The binder covers a largely hydrophobic stretch of β-strands on a DUF234 domain-containing protein from Eubacteriales, together with neighbouring loops and several charged side chains. It is an 81-residue minibinder with three helices.

Target sequence: MWELNAKGRLPFCFDKVGRWWNNNTEIDLVAYDSTGQDILFGECKYTKEPMDIDIFYTLLEKKKAVIWNKDNRRESFIFFSINGYTERMKALAAVRNDILLCEQTL

Starting binder sequence: NKDLKKLKRLLKKLEKLLKKLKKKGKSRRLIAEAAAAIFFSRQAIRDAEKDPDSEEIKIAVKFFIKAGKSVIKKLRKKLKQ

The two are predicted to dock like this:
């Protein structure tokens, strides 16, 4: 479902969503609002290990390859981890309001 | 497959609820969470249709069922406010 949001009828809509890659880099999710400044980067992990802060810092390096409104964009980060998050990762997200950890309950 | 049908039903529910939330114009973080859950659920469904016997993909489908239920609960709560 890659159709554009109809002419900004909603105040906060990501109207471009997809997996992003080039020869050296791959990001599981890149979403942005073509009429605004907001961009979202996301990673999903299916491993048995809880997700740790290294994935965030790796994503900070990877997102540099995404050429979209680079000097004037508001960046946010979303993570999905099947086996949860380390205490370090939770602490990082608690002090940064641009990181969303999708919690799995039950 | 039983789990795949369940994820497809949850995906339709997620899409409907997200459309309603977008009309309210707030809850940016929940909108992003729901959009990402929808995106990854569609990918898991496509993967499961291509390789129905993959254990990795079966695990992913079960994971997104759980994630989808969690996001639906949050969407319903916000829509009642």
């Amino acid at each position: 479902m890659w159709e554009l949001n109809a002419k900004g009828r909603l105040p906060f809509c990501f109207d471009k969503v997809g997996r992003w890659w080039n020869n050296n880099t791959e990001i599981d999710l890149v979403a942005y609002d073509s009429t605004g400044q907001d961009i979202l980067f996301g990673e999903c992990k299916y491993t048995k290990e809880p997700m740790d802060i290294d994935i965030f810092y790796t994503l900070l390096e990877k997102k540099k390859a995404v050429i979209w409104n680079k000097d004037n964009r508001r960046e946010s980060f979303i993570f999905f981890s099947i086996n949860g998050y380390t205490e370090r990762m939770k602490a990082l997200a608690a002090v940064r309001n641009d990181i969303l950890l999708c919690e799995q309950t039950l | 497959n039983k789990d795949l049908k369940k994820l497809k039903r949850l995906l339709k529910k997620l899409e409907k609820l997200l459309k309603k939330l977008k009309k309210k114009g707030k809850s940016r973080r929940l909108i992003a969470e729901a959009a990402a859950a929808i995106f990854f659920s569609r990918q898991a469904i496509r993967d499961a249709e291509k390789d129905p016997d993959s254990e990795e993909i079966k695990i992913a489908v079960k994971f997104f069922i759980k994630a989808g239920k969690s996001v639906i609960k949050k969407l319903r709560k916000k829509l009642k406010q």

At the start, binder helix 2 lies across the strands, and helix 3 meets the target around Cys44, Tyr46 and Phe80 to Ile82. All structures and outcomes here are computed rather than measured, with each effect judged by comparing predicted interfaces. Every mutation is made in the binder, on the best design so far, called the running best.

## Mutant 1: Ala36Val

Ala36, in helix 2, rests against target Ile78 and Phe80. With Ala36Val, the binder is predicted to grip the target worse. No reliable pose emerges, so the valine's contacts are unknown. The helix probably sits too close to the strands here to accept a larger side chain easily, and alanine stays.

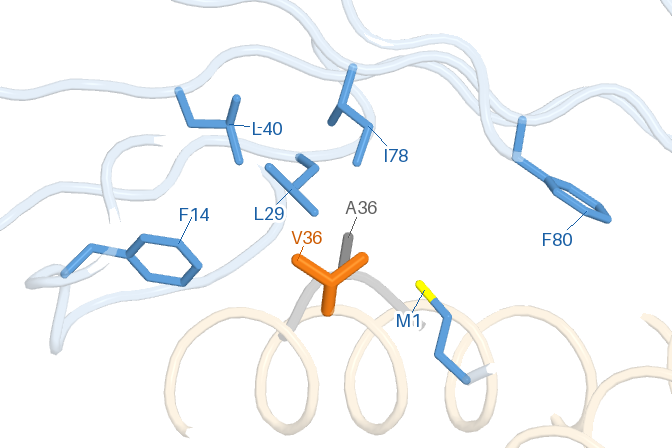
Ala36Val near target Leu40, Ile78 and Phe80, with the old side chain in gray, the new one in orange and target residues in blue. Each close-up shows one of several predicted models, with close polar atoms joined by dashes; a bond that most other predictions lack is treated as absent in the text.

## Mutant 2: Glu33Arg+Gln43Phe

In helix 2, Glu33 lies against target Ile78, Leu100 and Cys102, while Gln43 only grazes target Arg19. Following Glu33Arg+Gln43Phe, the target is expected to be bound far worse than by the running best. The mutant cannot be placed with confidence. Either the charge reversal or the new aromatic ring could be responsible, and both are dropped.

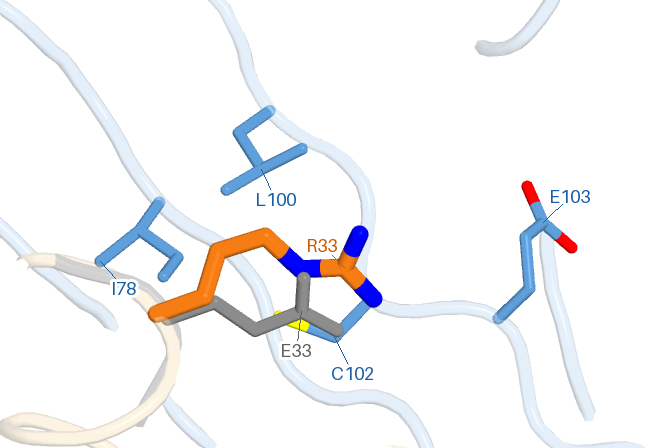
Glu33Arg, laid onto the earlier design's pose, with target Ile78, Leu100, Cys102 and Glu103.

## Mutant 3: Arg28Asn

Arg28, in helix 2, forms a salt bridge with target Asp38 and touches target Phe12 and the similarly charged Arg74. The modelled interaction of the Arg28Asn mutant roughly keeps the strength of the running best. Asparagine hardly reaches Asp38 or Arg74, so the lost attraction may be offset by relief from repulsion. Arg28 is retained.

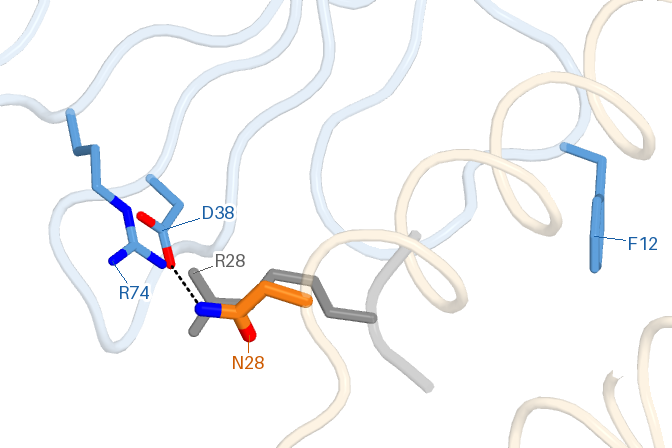
Arg28Asn with target Phe12, Asp38 and Arg74.

## Mutant 4: Phe64Thr

Phe64, in helix 3, sets its ring against target Cys44 and Phe80. For the binder carrying Phe64Thr, the predicted association is strongly disfavored relative to the running best. No dependable binding position is found. A small, polar threonine probably cannot cover the hydrophobic patch that the ring buries, and Phe64 stays.

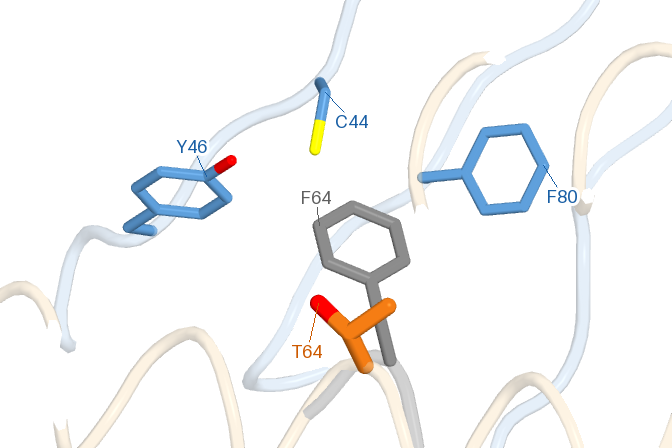
Phe64Thr, superimposed on the earlier design's pose, with target Cys44, Tyr46 and Phe80.

## Mutant 5: Gly25Ser+Glu33Asn

Gly25, in the loop between helices 1 and 2, brushes target Pro11, and Glu33 contacts target Ile78, Leu100 and Cys102. Grafting Gly25Ser+Glu33Asn onto the running best leaves its computed grip about unchanged. Ser25 makes no lasting contact, and Asn33 keeps only target Leu100. Unless the two mutations offset each other, the glutamate's additional contacts seem to contribute little. Neither is carried forward.

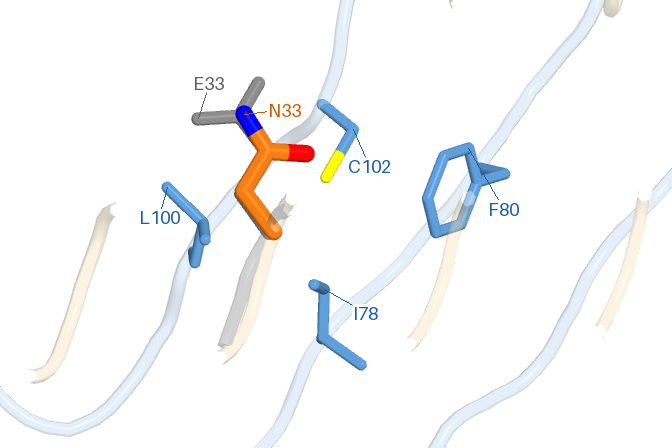
Glu33Asn with target Ile78, Phe80, Leu100 and Cys102.

## Mutant 6: Phe40Met

Phe40, in helix 2, sits among target Asp28, Leu29, Cys44 and Phe80. With Phe40Met, the binder is predicted to grip the target far worse. Its placement becomes uncertain. Since methionine is also hydrophobic, the site appears to need the broad, rigid shape of the ring as well, and Phe40 is kept.

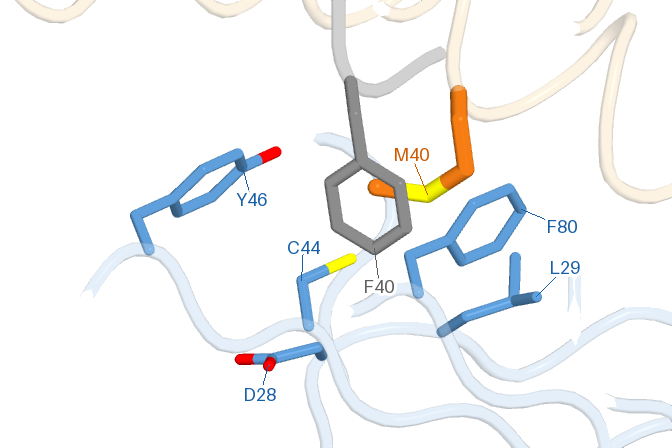
Phe40Met among target Asp28, Leu29, Cys44, Tyr46 and Phe80.

## Mutant 7: Arg28Met+Ala36Tyr

Arg28 pairs with target Asp38, and Ala36, two turns along helix 2, faces target Ile78 and Phe80. Following Arg28Met+Ala36Tyr, the target is expected to be bound much less well than by the running best. There is no trustworthy pose to inspect. Crowding by tyrosine would agree with the Ala36Val result, but methionine also removes a charge, and the effects cannot be separated. Both mutations are discarded.

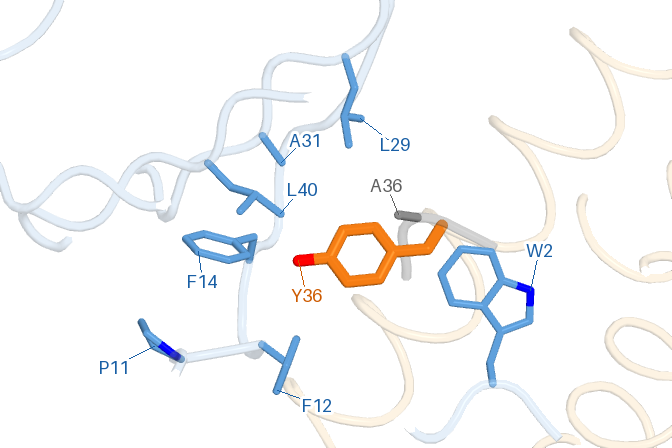
Ala36Tyr with target residues including Trp2, Phe12, Phe14 and Leu40.

## Mutant 8: Ala32Val

Ala32, in helix 2, touches target Leu40. The computed interaction of the Ala32Val mutant loses strength against the running best. The pose is too uncertain for contacts to explain this. Valine branches right beside the backbone, which suits helices poorly and may put bulk where there is little room. The starting design remains the running best.

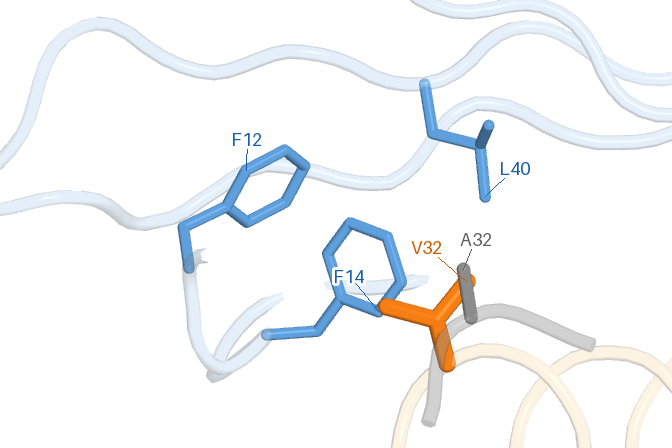
Ala32Val with target Phe12, Phe14 and Leu40.

## Mutant 9: Gln43Arg

Gln43, in helix 2, makes only glancing contact with target Arg19. For the binder carrying Gln43Arg, the predicted association is favored over the running best. Arg43 forms a salt bridge with target Asp28, the binder shifts on the surface, and its Glu33 loses contact with target Cys102. The long, positive side chain probably helps by reaching an acidic partner that glutamine leaves unused. This mutant becomes the running best.

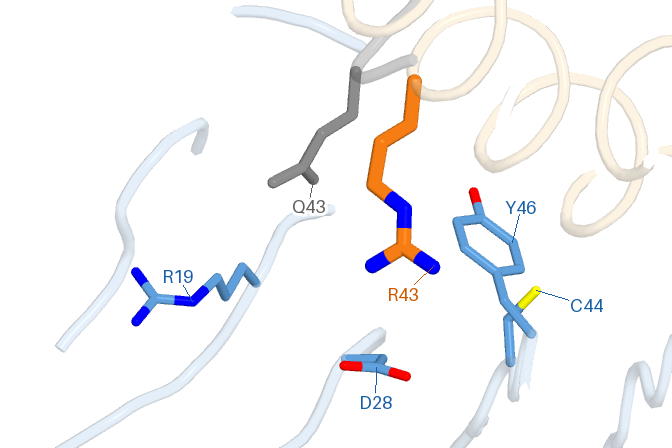
Gln43Arg with target Arg19, Asp28, Cys44 and Tyr46.

## Mutant 10: Ala36Tyr+Lys66Glu

Ala36 still meets target Ile78 and Phe80, while Lys66, in helix 3, lies against target Leu106. Grafting Ala36Tyr+Lys66Glu onto the running best loosens its modelled grip.

The pose shifts, with Tyr36 instead contacting target Trp2, Leu4, Phe14 and Leu40, and Glu66 finding no stable partner. Binder Glu33 and Phe63 also pick up target Trp2, and binder Arg28 reaches target Cys13. In helix 1, however, Lys19 and Lys22 leave target Phe12, and Lys22 leaves target Cys13. The tyrosine may force a poorer seating despite its new contacts, although Glu66 could share the blame. Neither mutation is kept.

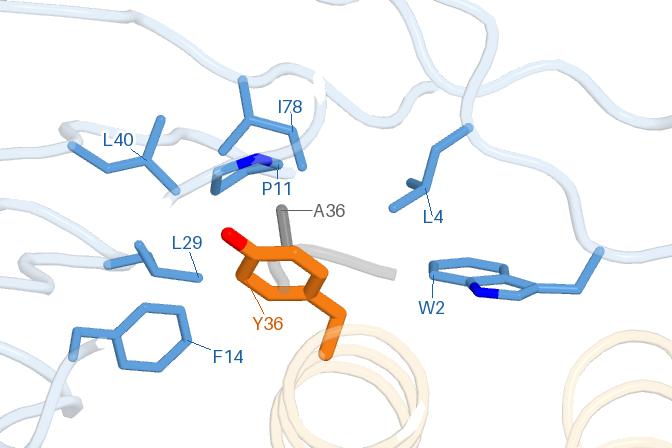
Ala36Tyr with target residues including Trp2, Leu4, Phe14 and Leu40.

## Mutant 11: Ala32Met

In the running best, Ala32 touches target Phe14 as well as Leu40. With Ala32Met, the binder is predicted to grip the target better. Met32 keeps both contacts and extends to target Ser76, which also gains a hydrogen bond from binder Arg28. Unlike valine, methionine is unbranched, flexible and comfortable in a helix, so it can plausibly reach free space farther out. Valine was tested before Arg43 was present, which makes the comparison imperfect. Met32 is carried forward.

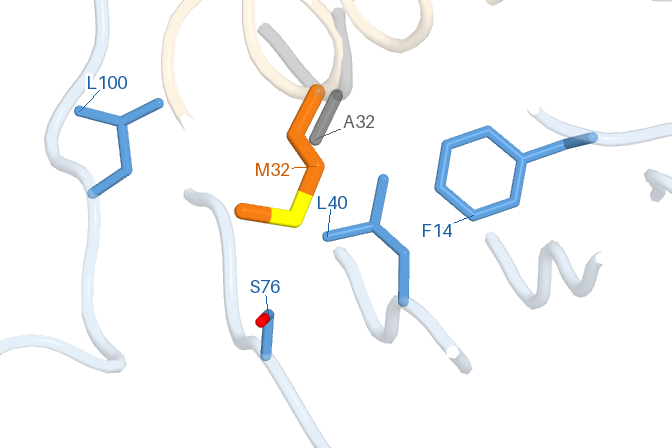
Ala32Met with target Phe14, Leu40, Ser76 and Leu100.

## Mutant 12: Ala67Trp

Ala67, in helix 3, contacts target Glu103. Following Ala67Trp, the target is expected to be bound worse than by the running best. Trp67 reaches target Phe80 and Cys102, and binder Phe63 gains target Gln104. However, binder Ala36 and Phe40 both lose target Phe80, and binder Glu56 loses target Tyr46. The large indole appears to claim Phe80 at the expense of helix 2, and the mutation is dropped.

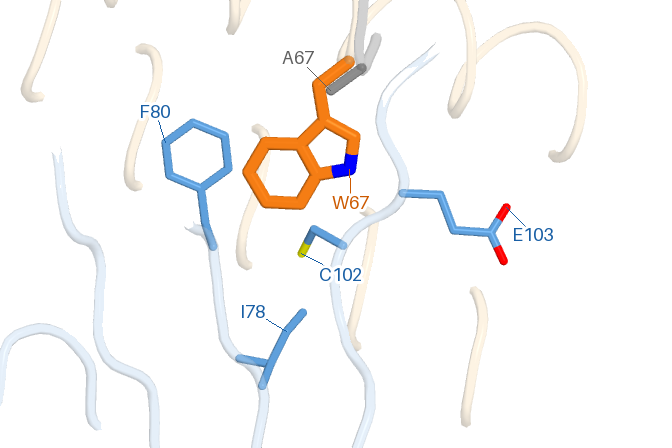
Ala67Trp with target Ile78, Phe80, Cys102 and Glu103.

## Mutant 13: Lys22Arg+Lys66Asn

Lys22, in helix 1, lies along target Phe12 and Cys13 and hydrogen bonds to the Phe12 backbone. Binder Lys66 now touches target Thr105. The modelled interaction of the Lys22Arg+Lys66Asn mutant gains strength over the running best. Arg22 rests on target Pro11 and Phe12, while Asn66 only skims target Gln104, Thr105 and Leu106. These contacts do not explain the gain, and neither mutation can be credited alone. Both join the running best.

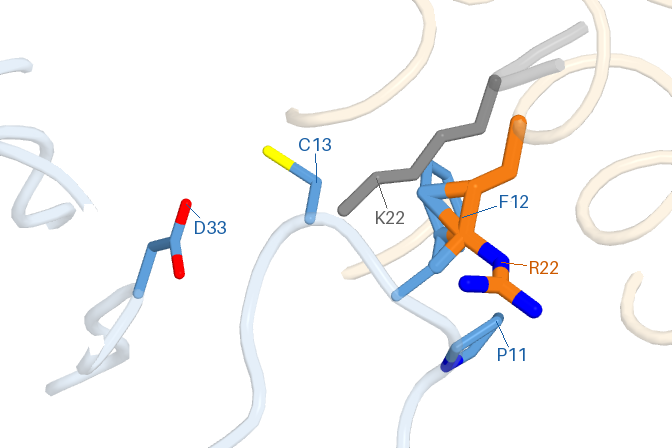
Lys22Arg with target Pro11, Phe12, Cys13 and Asp33.

## Mutant 14: Phe63Val

Phe63, in helix 3, spans target Phe80, Ser81 and Ile82. For the binder carrying Phe63Val, the computed association is heavily disfavored relative to the running best. Valine reaches only Phe80, while binder Ala36 and Glu56 part from target Phe80 and Tyr46, respectively. The ring probably both covers this patch and steadies the packing around it, and Phe63 stays.

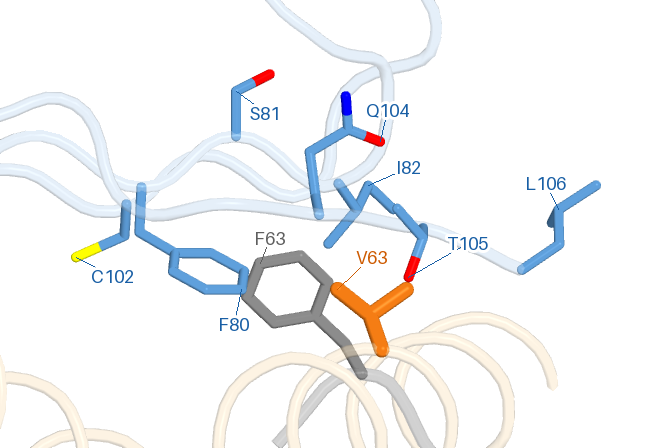
Phe63Val with target residues including Phe80, Ser81 and Ile82.

## Mutant 15: Ala67Val

Ala67 now lies against target Gln104. Grafting Ala67Val onto the running best greatly improves its predicted grip. Val67 keeps that contact and adds target Phe80 and Cys102. Elsewhere, binder Met32 gains target Leu100 and binder Phe39 gains target Leu10, although binder Glu33 comes near the like charge of target Glu103. Valine reaches the same hydrophobic residues as tryptophan without separating helix 2 from Phe80, which suggests a space of modest size. Val67 is adopted.

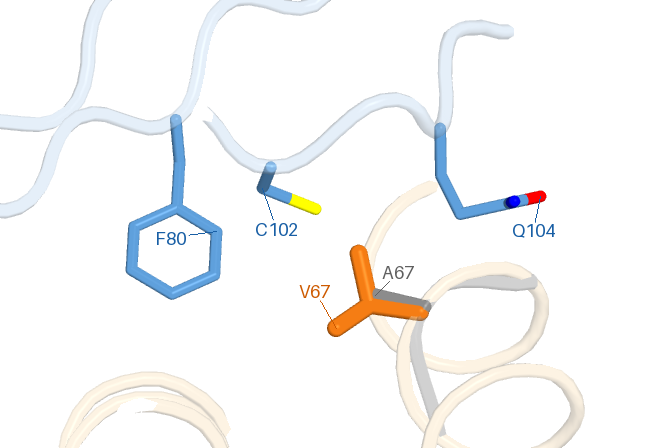
Ala67Val with target Phe80, Cys102 and Gln104.

## Mutant 16: Arg28Thr

Arg28 pairs with target Asp38, hydrogen bonds to target Ser76 and presses against target Arg74. With Arg28Thr, the binder is predicted to grip the target about the same. Thr28 has no persistent target contact, and binder Phe39 loses target Leu10. As with asparagine, removing the repulsion from Arg74 may balance the lost attractions. The running best is unchanged.

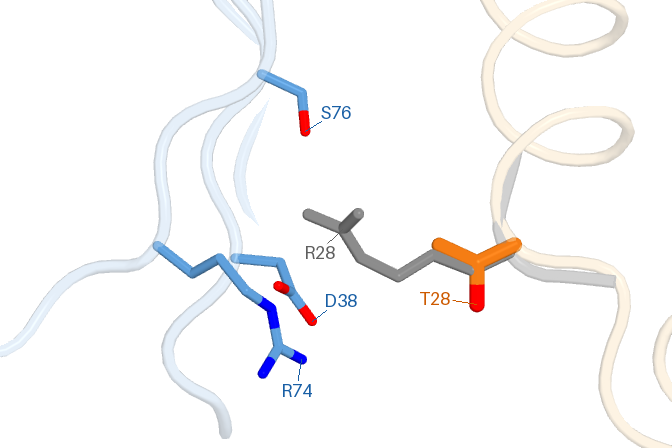
Arg28Thr with target Asp38, Arg74 and Ser76.

## The final design and what the target favors

The best design overall is mutant 15, which carries Lys22Arg+Ala32Met+Gln43Arg+Lys66Asn+Ala67Val and is predicted to bind far better than the start, with a confidently modelled interface.

Final binder sequence: NKDLKKLKRLLKKLEKLLKKLRKKGKSRRLIMEAAAAIFFSRRAIRDAEKDPDSEEIKIAVKFFINVGKSVIKKLRKKLKQ

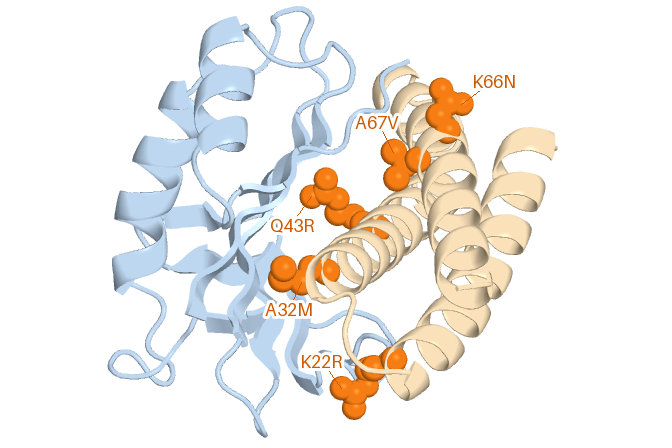
The whole final complex, with the target in pale blue, the binder in pale orange and side chains that differ from the start as orange spheres.

The predictions favor a binder that surrounds target Phe80 with well-fitted hydrophobic side chains. Binder Phe40, Phe63 and Phe64 carry this core, and the non-aromatic replacement tried at each sharply weakens predicted binding. Beside them, the predictions favor a compact valine at position 67 and a long, unbranched methionine at position 32, the latter reaching target Phe14, Leu40, Ser76 and Leu100. Position 36 does best as a small alanine.

Around the core, they favor arginine at binder position 43, opposite target Asp28. Binder Arg22 and Asn66 are supported only as a pair, and in the final model they hydrogen bond to the backbones of target Phe12 and Thr105, respectively. Binder position 28 tolerates smaller polar residues despite the loss of its salt bridge.

The predictions argue against removing the core phenylalanines, enlarging Ala36, or placing valine at position 32 or tryptophan at position 67. Added bulk appears to help where it fills free space and leaves the existing packing on target Phe80 intact.